# A minibinder for the ribonuclease P protein of Shouchella clausii

The target is the protein component of ribonuclease P from Shouchella clausii.

Target sequence: MKKEQRIKKNREFSAVFKKGSSMANRQFVLYVLPKEGQDRLRLGLSVSKRVGNAVCRNRIKRLVRAAFHELEGQLRPDCDYVVIARNPARDLSFKEVRSSLEHVMKKAKVLAPLYGNRKKDS

Starting binder: DDDDDEDLKSFLEKLEVADDILDDMYDAKSKKEQRKILKKASKELRKILKGMPTKNLSPLLKVAMRKLRKAIKNGEEDKVVAIVSARVQLQ

Computed backbone of the complex, before any changes:
């Protein structure tokens, strides 16, 4: 996942929290904000300090970024996403992280097989 | 009551306890049990929201708490969990 796809500014996080829709499951919260004209998704991450120390939290961040990278072709690209890792995410493997994220993404209706290739067809 | 920042800290800590109750919802073996746990968490959240401090809340947190009241009223469990989980990021 490329660095330019990372949401870093507090104003951008606040916009997603204020205006975006939200979904959750046991391990993750997903906020989604549509961004007209955006051709690649952007991702902001937050991990609760209760999940663990900095090593634990950075590991979860890496796994979430890797999952978004693998799923990018199926994700709606004209959205900003914010993921919050909840305490039960602490010890998940990569496959469990990806599966849990897919579950909440389906609830949020942002997964479809064709999203990643639509801009090339236009 | 000497430090309004301590009131905000206490409020966020109460929301954290409610978040722990909501975790039990995902371990429930039926949707009926899930709804019962959500009702328990919602009762606690309503009590917490009645004690919400009037000072030092960010505009984002104020909006989120209004949305939380609506989500509780409407039984929108995923939105309740999402807002409670985001509490620290919302201030």
């Amino acid at each position: 996942m490329k660095k330019e796809q990372r949401i870093k500014k507090n104003r951008e996080f606040s916009a997603v929290f204020k205006k975006g829709s939200s979904m959750a499951n046991r391990q993750f919260v997903l906020y989604v904000l549509p961004k007209e004209g955006q051709d690649r998704l952007r991702l902001g991450l937050s991990v609760s300090k209760r999940v663990g120390n900095a090593v634990c939290r950075n590991r979860i961040k890496r796994l979430v970024r890797a999952a978004f990278h693998e799923l990018e072709g199926q994700l709606r690209p004209d959205c900003d996403y914010v993921v919050i890792a909840r305490n039960p995410a602490r010890d998940l493997s990569f496959k469990e992280v990806r599966s849990s994220l897919e579950h909440v993404m389906k609830k949020a209706k942002v997964l479809a097989p064709l999203y990643g290739n639509r801009k090339k067809d236009s | 009551d000497d430090d309004d920042d301590e009131d905000l800290k206490s409020f966020l800590e109460k929301l954290e306890v409610a978040d722990d109750i909501l975790d039990d919802m995902y371990d429930a073996k039926s949707k009926k049990e899930q709804r019962k746990i959500l009702k328990k968490a919602s009762k606690e959240l309503r009590k917490i929201l009645k004690g919400m401090p009037t000072k030092n809340l960010s505009p984002l947190l104020k909006v989120a708490m209004r949305k939380l009241r609506k989500a509780i009223k409407n039984g929108e469990e995923d939105k309740v969990v999402a807002i409670v989980s985001a509490r620290v990021q919302l201030q």

Every structure and binding effect described here is computed, not measured.

## Helices 1 and 3 beside target R50 and F17

The first round makes two swaps in the binder, E16D in helix 1 and A64F in helix 3, and predicted binding is stronger. The shorter D16 gives up a salt bridge to target R50 but stays against it, forming a backbone hydrogen bond. Where A64 had no steady partner, F64 meets target F17, plausibly burying more nonpolar surface, though neither swap is tested alone. This design becomes the template, the best so far and the basis for further swaps.

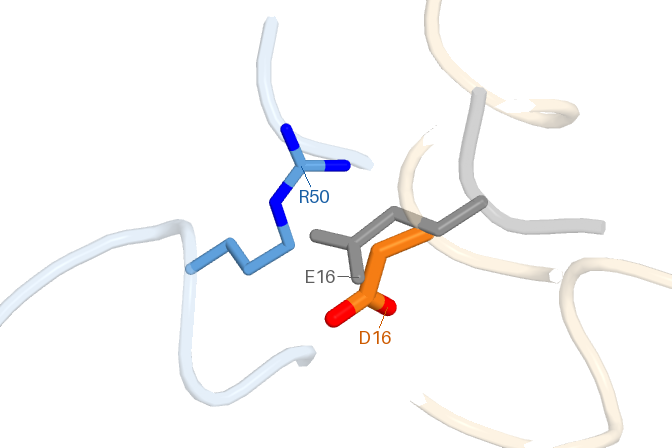
E16D beside target R50, with the old side chain in gray, the new one in orange and the target in blue. Here and below, any dashes link polar atoms that lie close in one sampled model; some don't hold up in repeat predictions, and the text doesn't count them.

For K67I in helix 3, the model expects binding to fall sharply. The binder's lysine lies along target F17 and K18 and donates a hydrogen bond to the K18 backbone. Isoleucine is shorter, branched and has no side-chain donor, which may matter, but the variant cannot be placed reliably enough to tell. K67 stays.

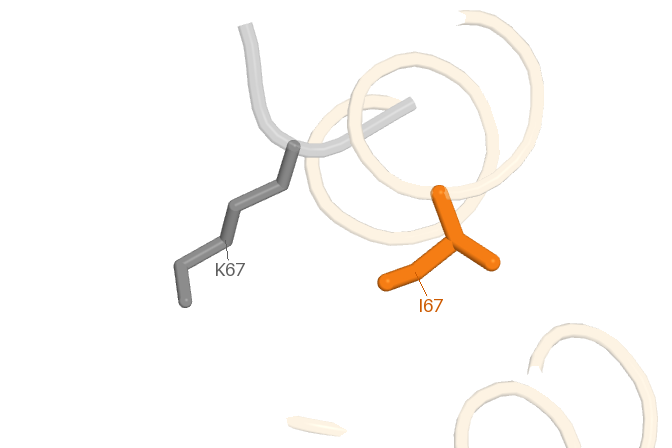
K67I, with the old binder overlaid on the new pose and no target residue near enough to draw.

## Helix 4 and the contacts on either side

Carrying S85W in helix 4, the modelled complex appears far less stable than the template. The binder's small serine hydrogen-bonds to target R86, whereas the tryptophan variant has no dependable binding arrangement. A bulky indole probably cannot fit here, and the swap is dropped.

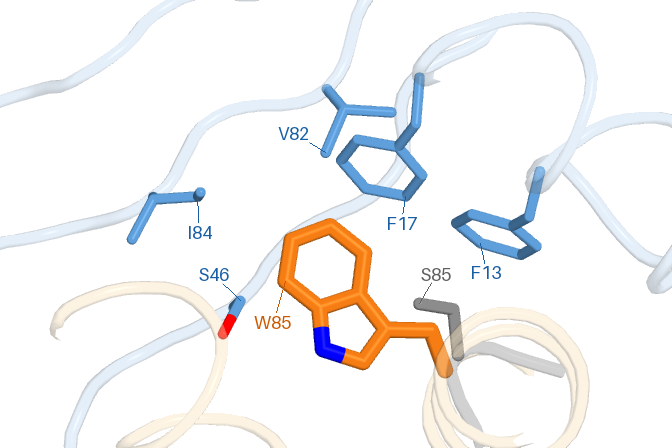
S85W near target F13, F17, S46, V82 and I84, with the old binder overlaid on the new pose.

Binding after F64Y and K67F, both in helix 3, is predicted to be weaker. Binder Y64 still touches target F17, and F67 still covers target F17 and K18, but the hydrogen bond to the K18 backbone is gone. Nonpolar contact may not fully replace that bond, although the added hydroxyl at 64 could also contribute. Neither swap is kept.

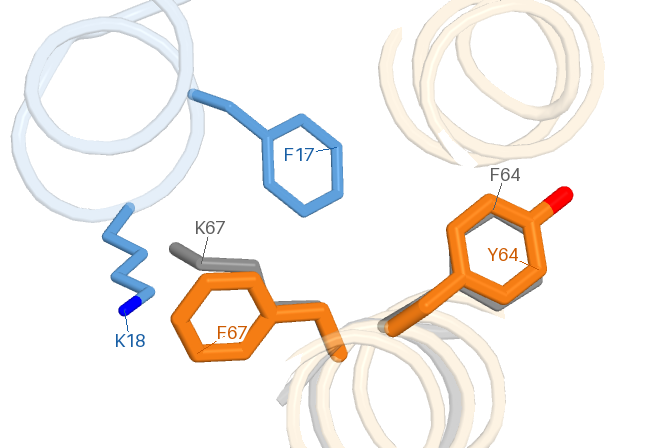
K67F and F64Y beside target F17 and K18.

For D16Q in helix 1, the model expects binding to hold about level. Like aspartate, glutamine rests against target R50 and hydrogen-bonds to it, suggesting that this position does not need a negative charge. The template keeps D16.

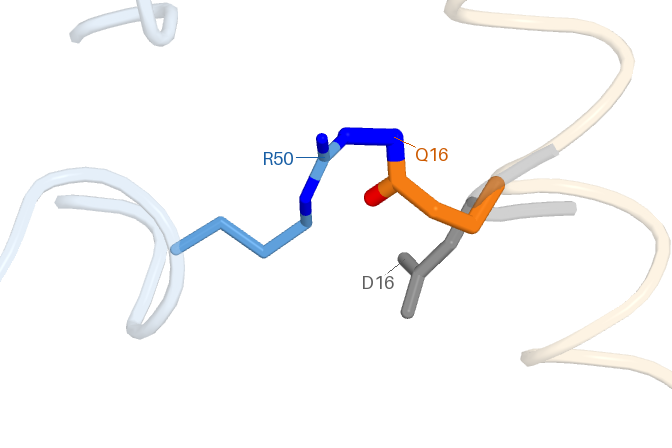
D16Q beside target R50.

With V81T and I83V in helix 4, the computed complex appears more stable than the template, and both swaps carry forward. Threonine preserves valine's branched shape and its contacts with target A24 and R86, while binder position 83 only grazes target Y31 before and after. The new contacts arise nearby: binder D78 reaches target M23 and hydrogen-bonds to the A24 backbone, and binder K79 bonds to the backbone of target S22. The pair may let the helix settle better against this strand.

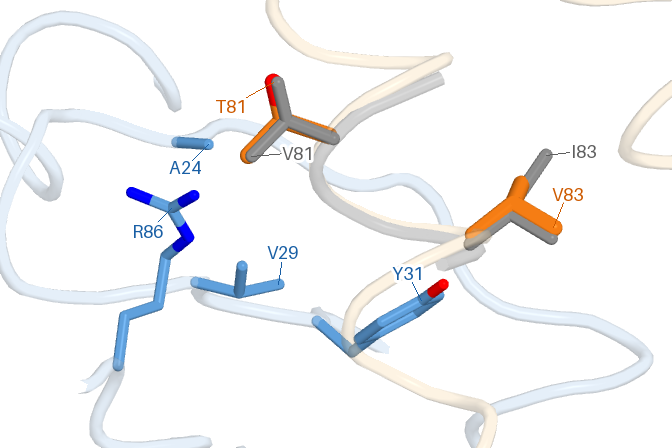
V81T and I83V with target A24, V29, Y31 and R86.

Predicted binding after D16E in helix 1 and V88K in helix 4 is about the same. Glutamate restores the salt bridge to target R50, while K88 loses valine's faint contact with target S46 and S48. Elsewhere, binder D19 loses its bridge to target R86, so gains and losses may cancel. The template is unchanged.

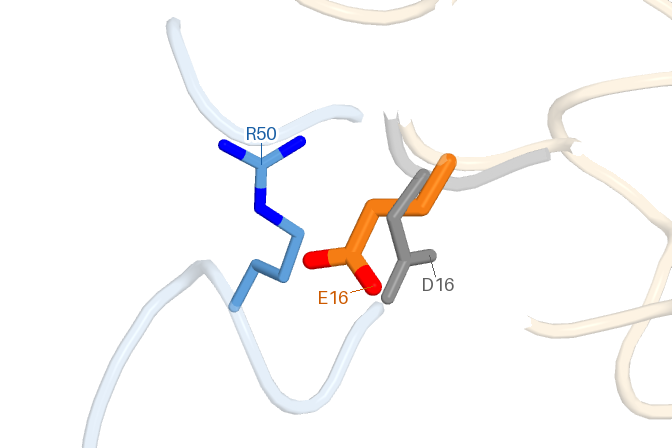
D16E beside target R50.

## The target's R26 loop and neighbouring strands

For D27W in helix 1 and K79N in helix 4, the model expects a steep fall in binding. In the template, D27 forms a salt bridge with target R26, and K79 bonds to the backbone of target S22. The swaps remove the acid and shorten the donor, but without a trustworthy structure for the variant, the cause stays uncertain. Both are discarded.

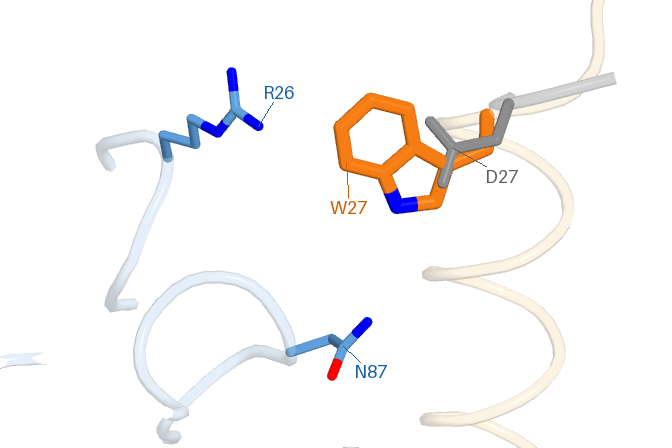
D27W near target R26 and N87, with the old binder overlaid on the new pose.

Carrying D23W in helix 1 and Q89M in helix 4, the predicted complex appears less stable than the template. Binder W23 spreads over target R26, N87 and P88 but forfeits aspartate's salt bridge to R86. Binder M89 keeps glutamine's contact with target F13 and adds F17. The wider coverage may not repay the lost polar link to R86, and the pair is set aside.

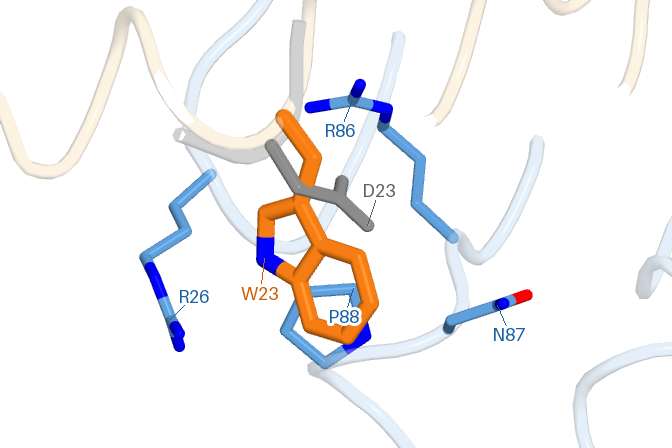
D23W among target R26, R86, N87 and P88.

Binding after V63E in helix 3 and K79V in helix 4 is computed to be much weaker, and the binder sits differently on the target. Binder V63 had brushed target F17 and K18, and K79 had bonded to the backbone of target S22. Neither replacement finds a lasting partner. Losing that bond, or bringing a charge near an aromatic surface, could explain the result. The template stands.

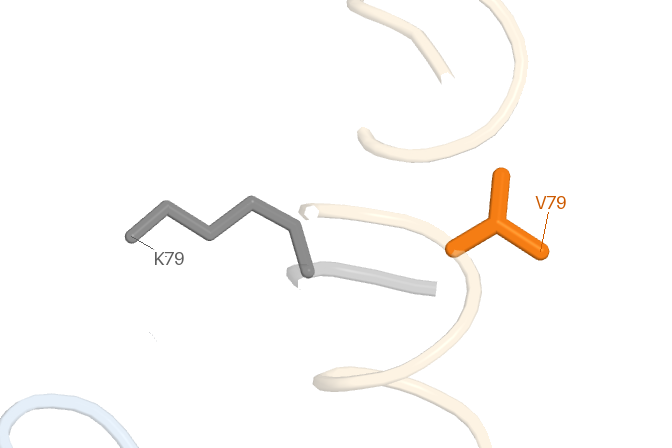
K79V, with the old binder overlaid on the new pose and no target residue near enough to draw.

For D20Y in helix 1 and A82Q in helix 4, the model expects binding to drop heavily. Binder Y20 trades a salt bridge with target R50 for a hydrogen bond and close contact. Binder Q82 keeps alanine's backbone hydrogen bond with target Y31 and extends across S22, M23, A24 and V29. Meanwhile, binder D16 lets go of target R50, and binder D19 loses its bridge to target R86. The larger side chains may win local contacts by displacing helix 1, and neither is retained.

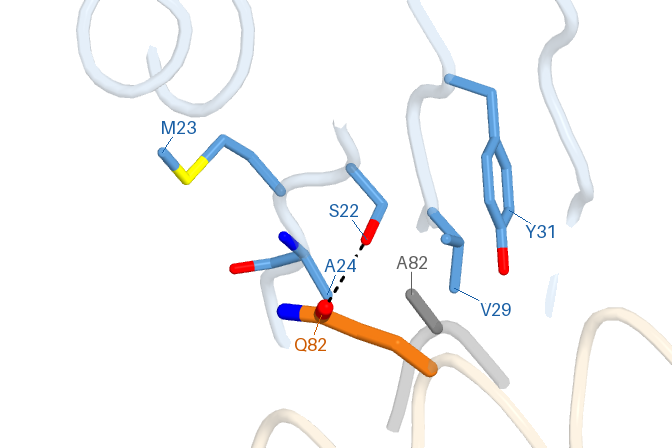
A82Q with target S22, M23, A24, V29 and Y31.

With M52Q in a binder loop and V88I in helix 4, the modelled complex appears about as stable as the template. Position 52 has no persistent target contact in either form. Isoleucine at 88 turns a glancing approach to target S46 and S48 into fuller contact, with no evident benefit. The template stays as it is.

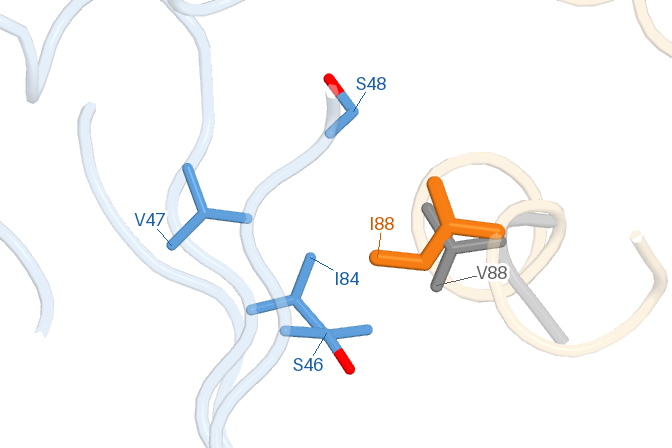
V88I beside target S46, V47, S48 and I84.

Binding after F64G in helix 3 and D78F in helix 4 is predicted to be far weaker. Glycine removes the ring that meets target F17 and tends to loosen helices. Phenylalanine at 78 removes the carboxylate of a residue that bonds to the backbone of target A24 and pairs with target K107. Either loss could be costly, but the variant's placement is too uncertain to interpret. Both swaps are dropped.

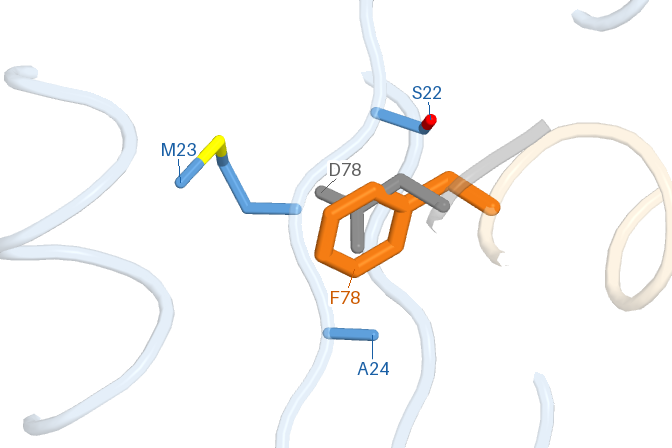
D78F near target S22, M23 and A24, with the old binder overlaid on the new pose.

## Around target R26, R86 and K18

For D27Q in helix 1 and S85M in helix 4, the model expects binding to fall a long way, and it finds no convincing docked arrangement. Glutamine lacks the charge with which D27 pairs with target R26. Methionine replaces a serine that nestles against target V29 and I84 and bonds to R86. Crowding at 85 would agree with the S85W result, though this round does not separate the swaps. Neither goes forward.

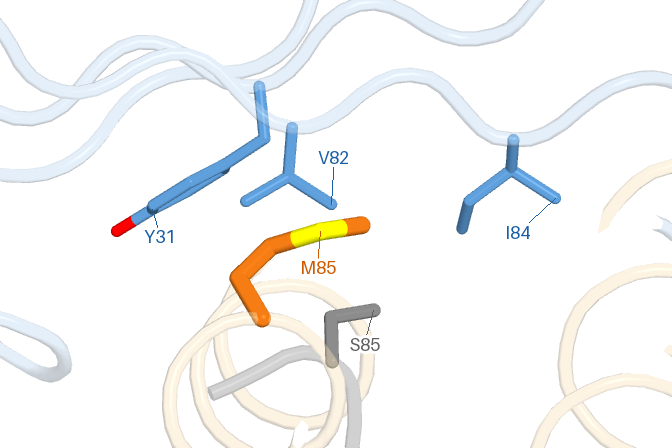
S85M near target Y31, V82 and I84, with the old binder overlaid on the new pose.

Carrying D23T in helix 1, the computed complex appears slightly more stable, and it becomes the template. Aspartate had formed a salt bridge with target R86 and touched P88. Threonine holds R86 through a hydrogen bond and leans on target R26 instead. A compact neutral residue seems sufficient here if it preserves a polar link to R86.

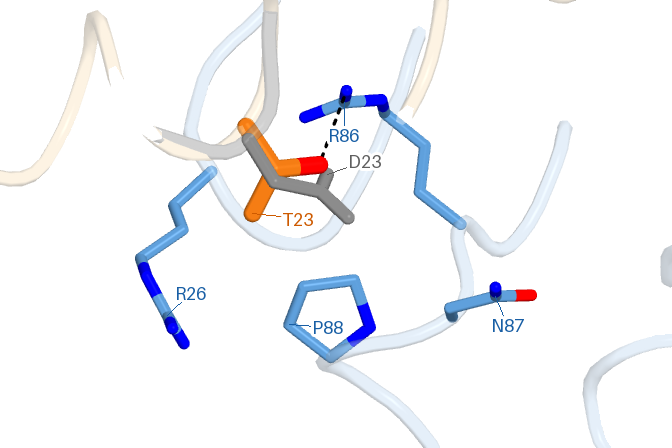
D23T among target R26, R86, N87 and P88.

Predicted binding after D27Y in helix 1 and K67E in helix 3 is slightly weaker. Binder Y27 stays against target R26 without the salt bridge. Binder E67 still touches target F17 but loses K18, including the backbone hydrogen bond. The contacts do not explain why this costs so much less than K67I, but they suggest that neither lost bond is indispensable. The template keeps D27 and K67.

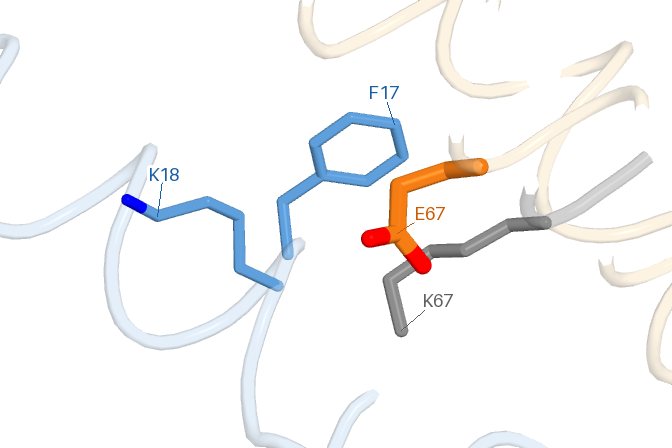
K67E beside target F17 and K18.

## The interface as a whole

The best design carries E16D, D23T, A64F, V81T and I83V. It is predicted to bind far better than the starting binder, and its interface is modelled with confidence.

Final binder: DDDDDEDLKSFLEKLDVADDILTDMYDAKSKKEQRKILKKASKELRKILKGMPTKNLSPLLKVFMRKLRKAIKNGEEDKVTAVVSARVQLQ

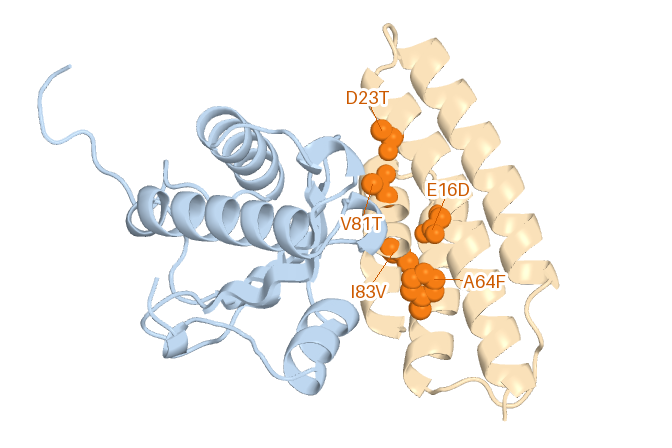
The final complex, with the target in pale blue, the binder in pale orange and the side chains that differ from the start as orange spheres.

The predictions favor a polar, largely acidic helix 1 facing the target's arginines, with binder D19, D20 and D27 paired to target R86, R50 and R26, respectively. Charge is not needed throughout: position 16 tolerates glutamine, and position 23 slightly prefers threonine. On helix 3, they favor nonpolar L60 and F64 against target F17, and a lysine at 67 that reaches the backbone of target K18.

On helix 4, the favored design has D78 and K79 bonding to the backbone of the target's S22 to A24 strand, T81 together with V83, and small residues at 82, 85 and 86 close to the sheet. Position 88 appears permissive. The clearest things to avoid are bulk at 85 and isoleucine at 67. Paired swaps also caution against enlarging 82 or replacing D78 or K79. Against this target, the predictions favor a close fit that preserves polar links over extra contact from larger side chains.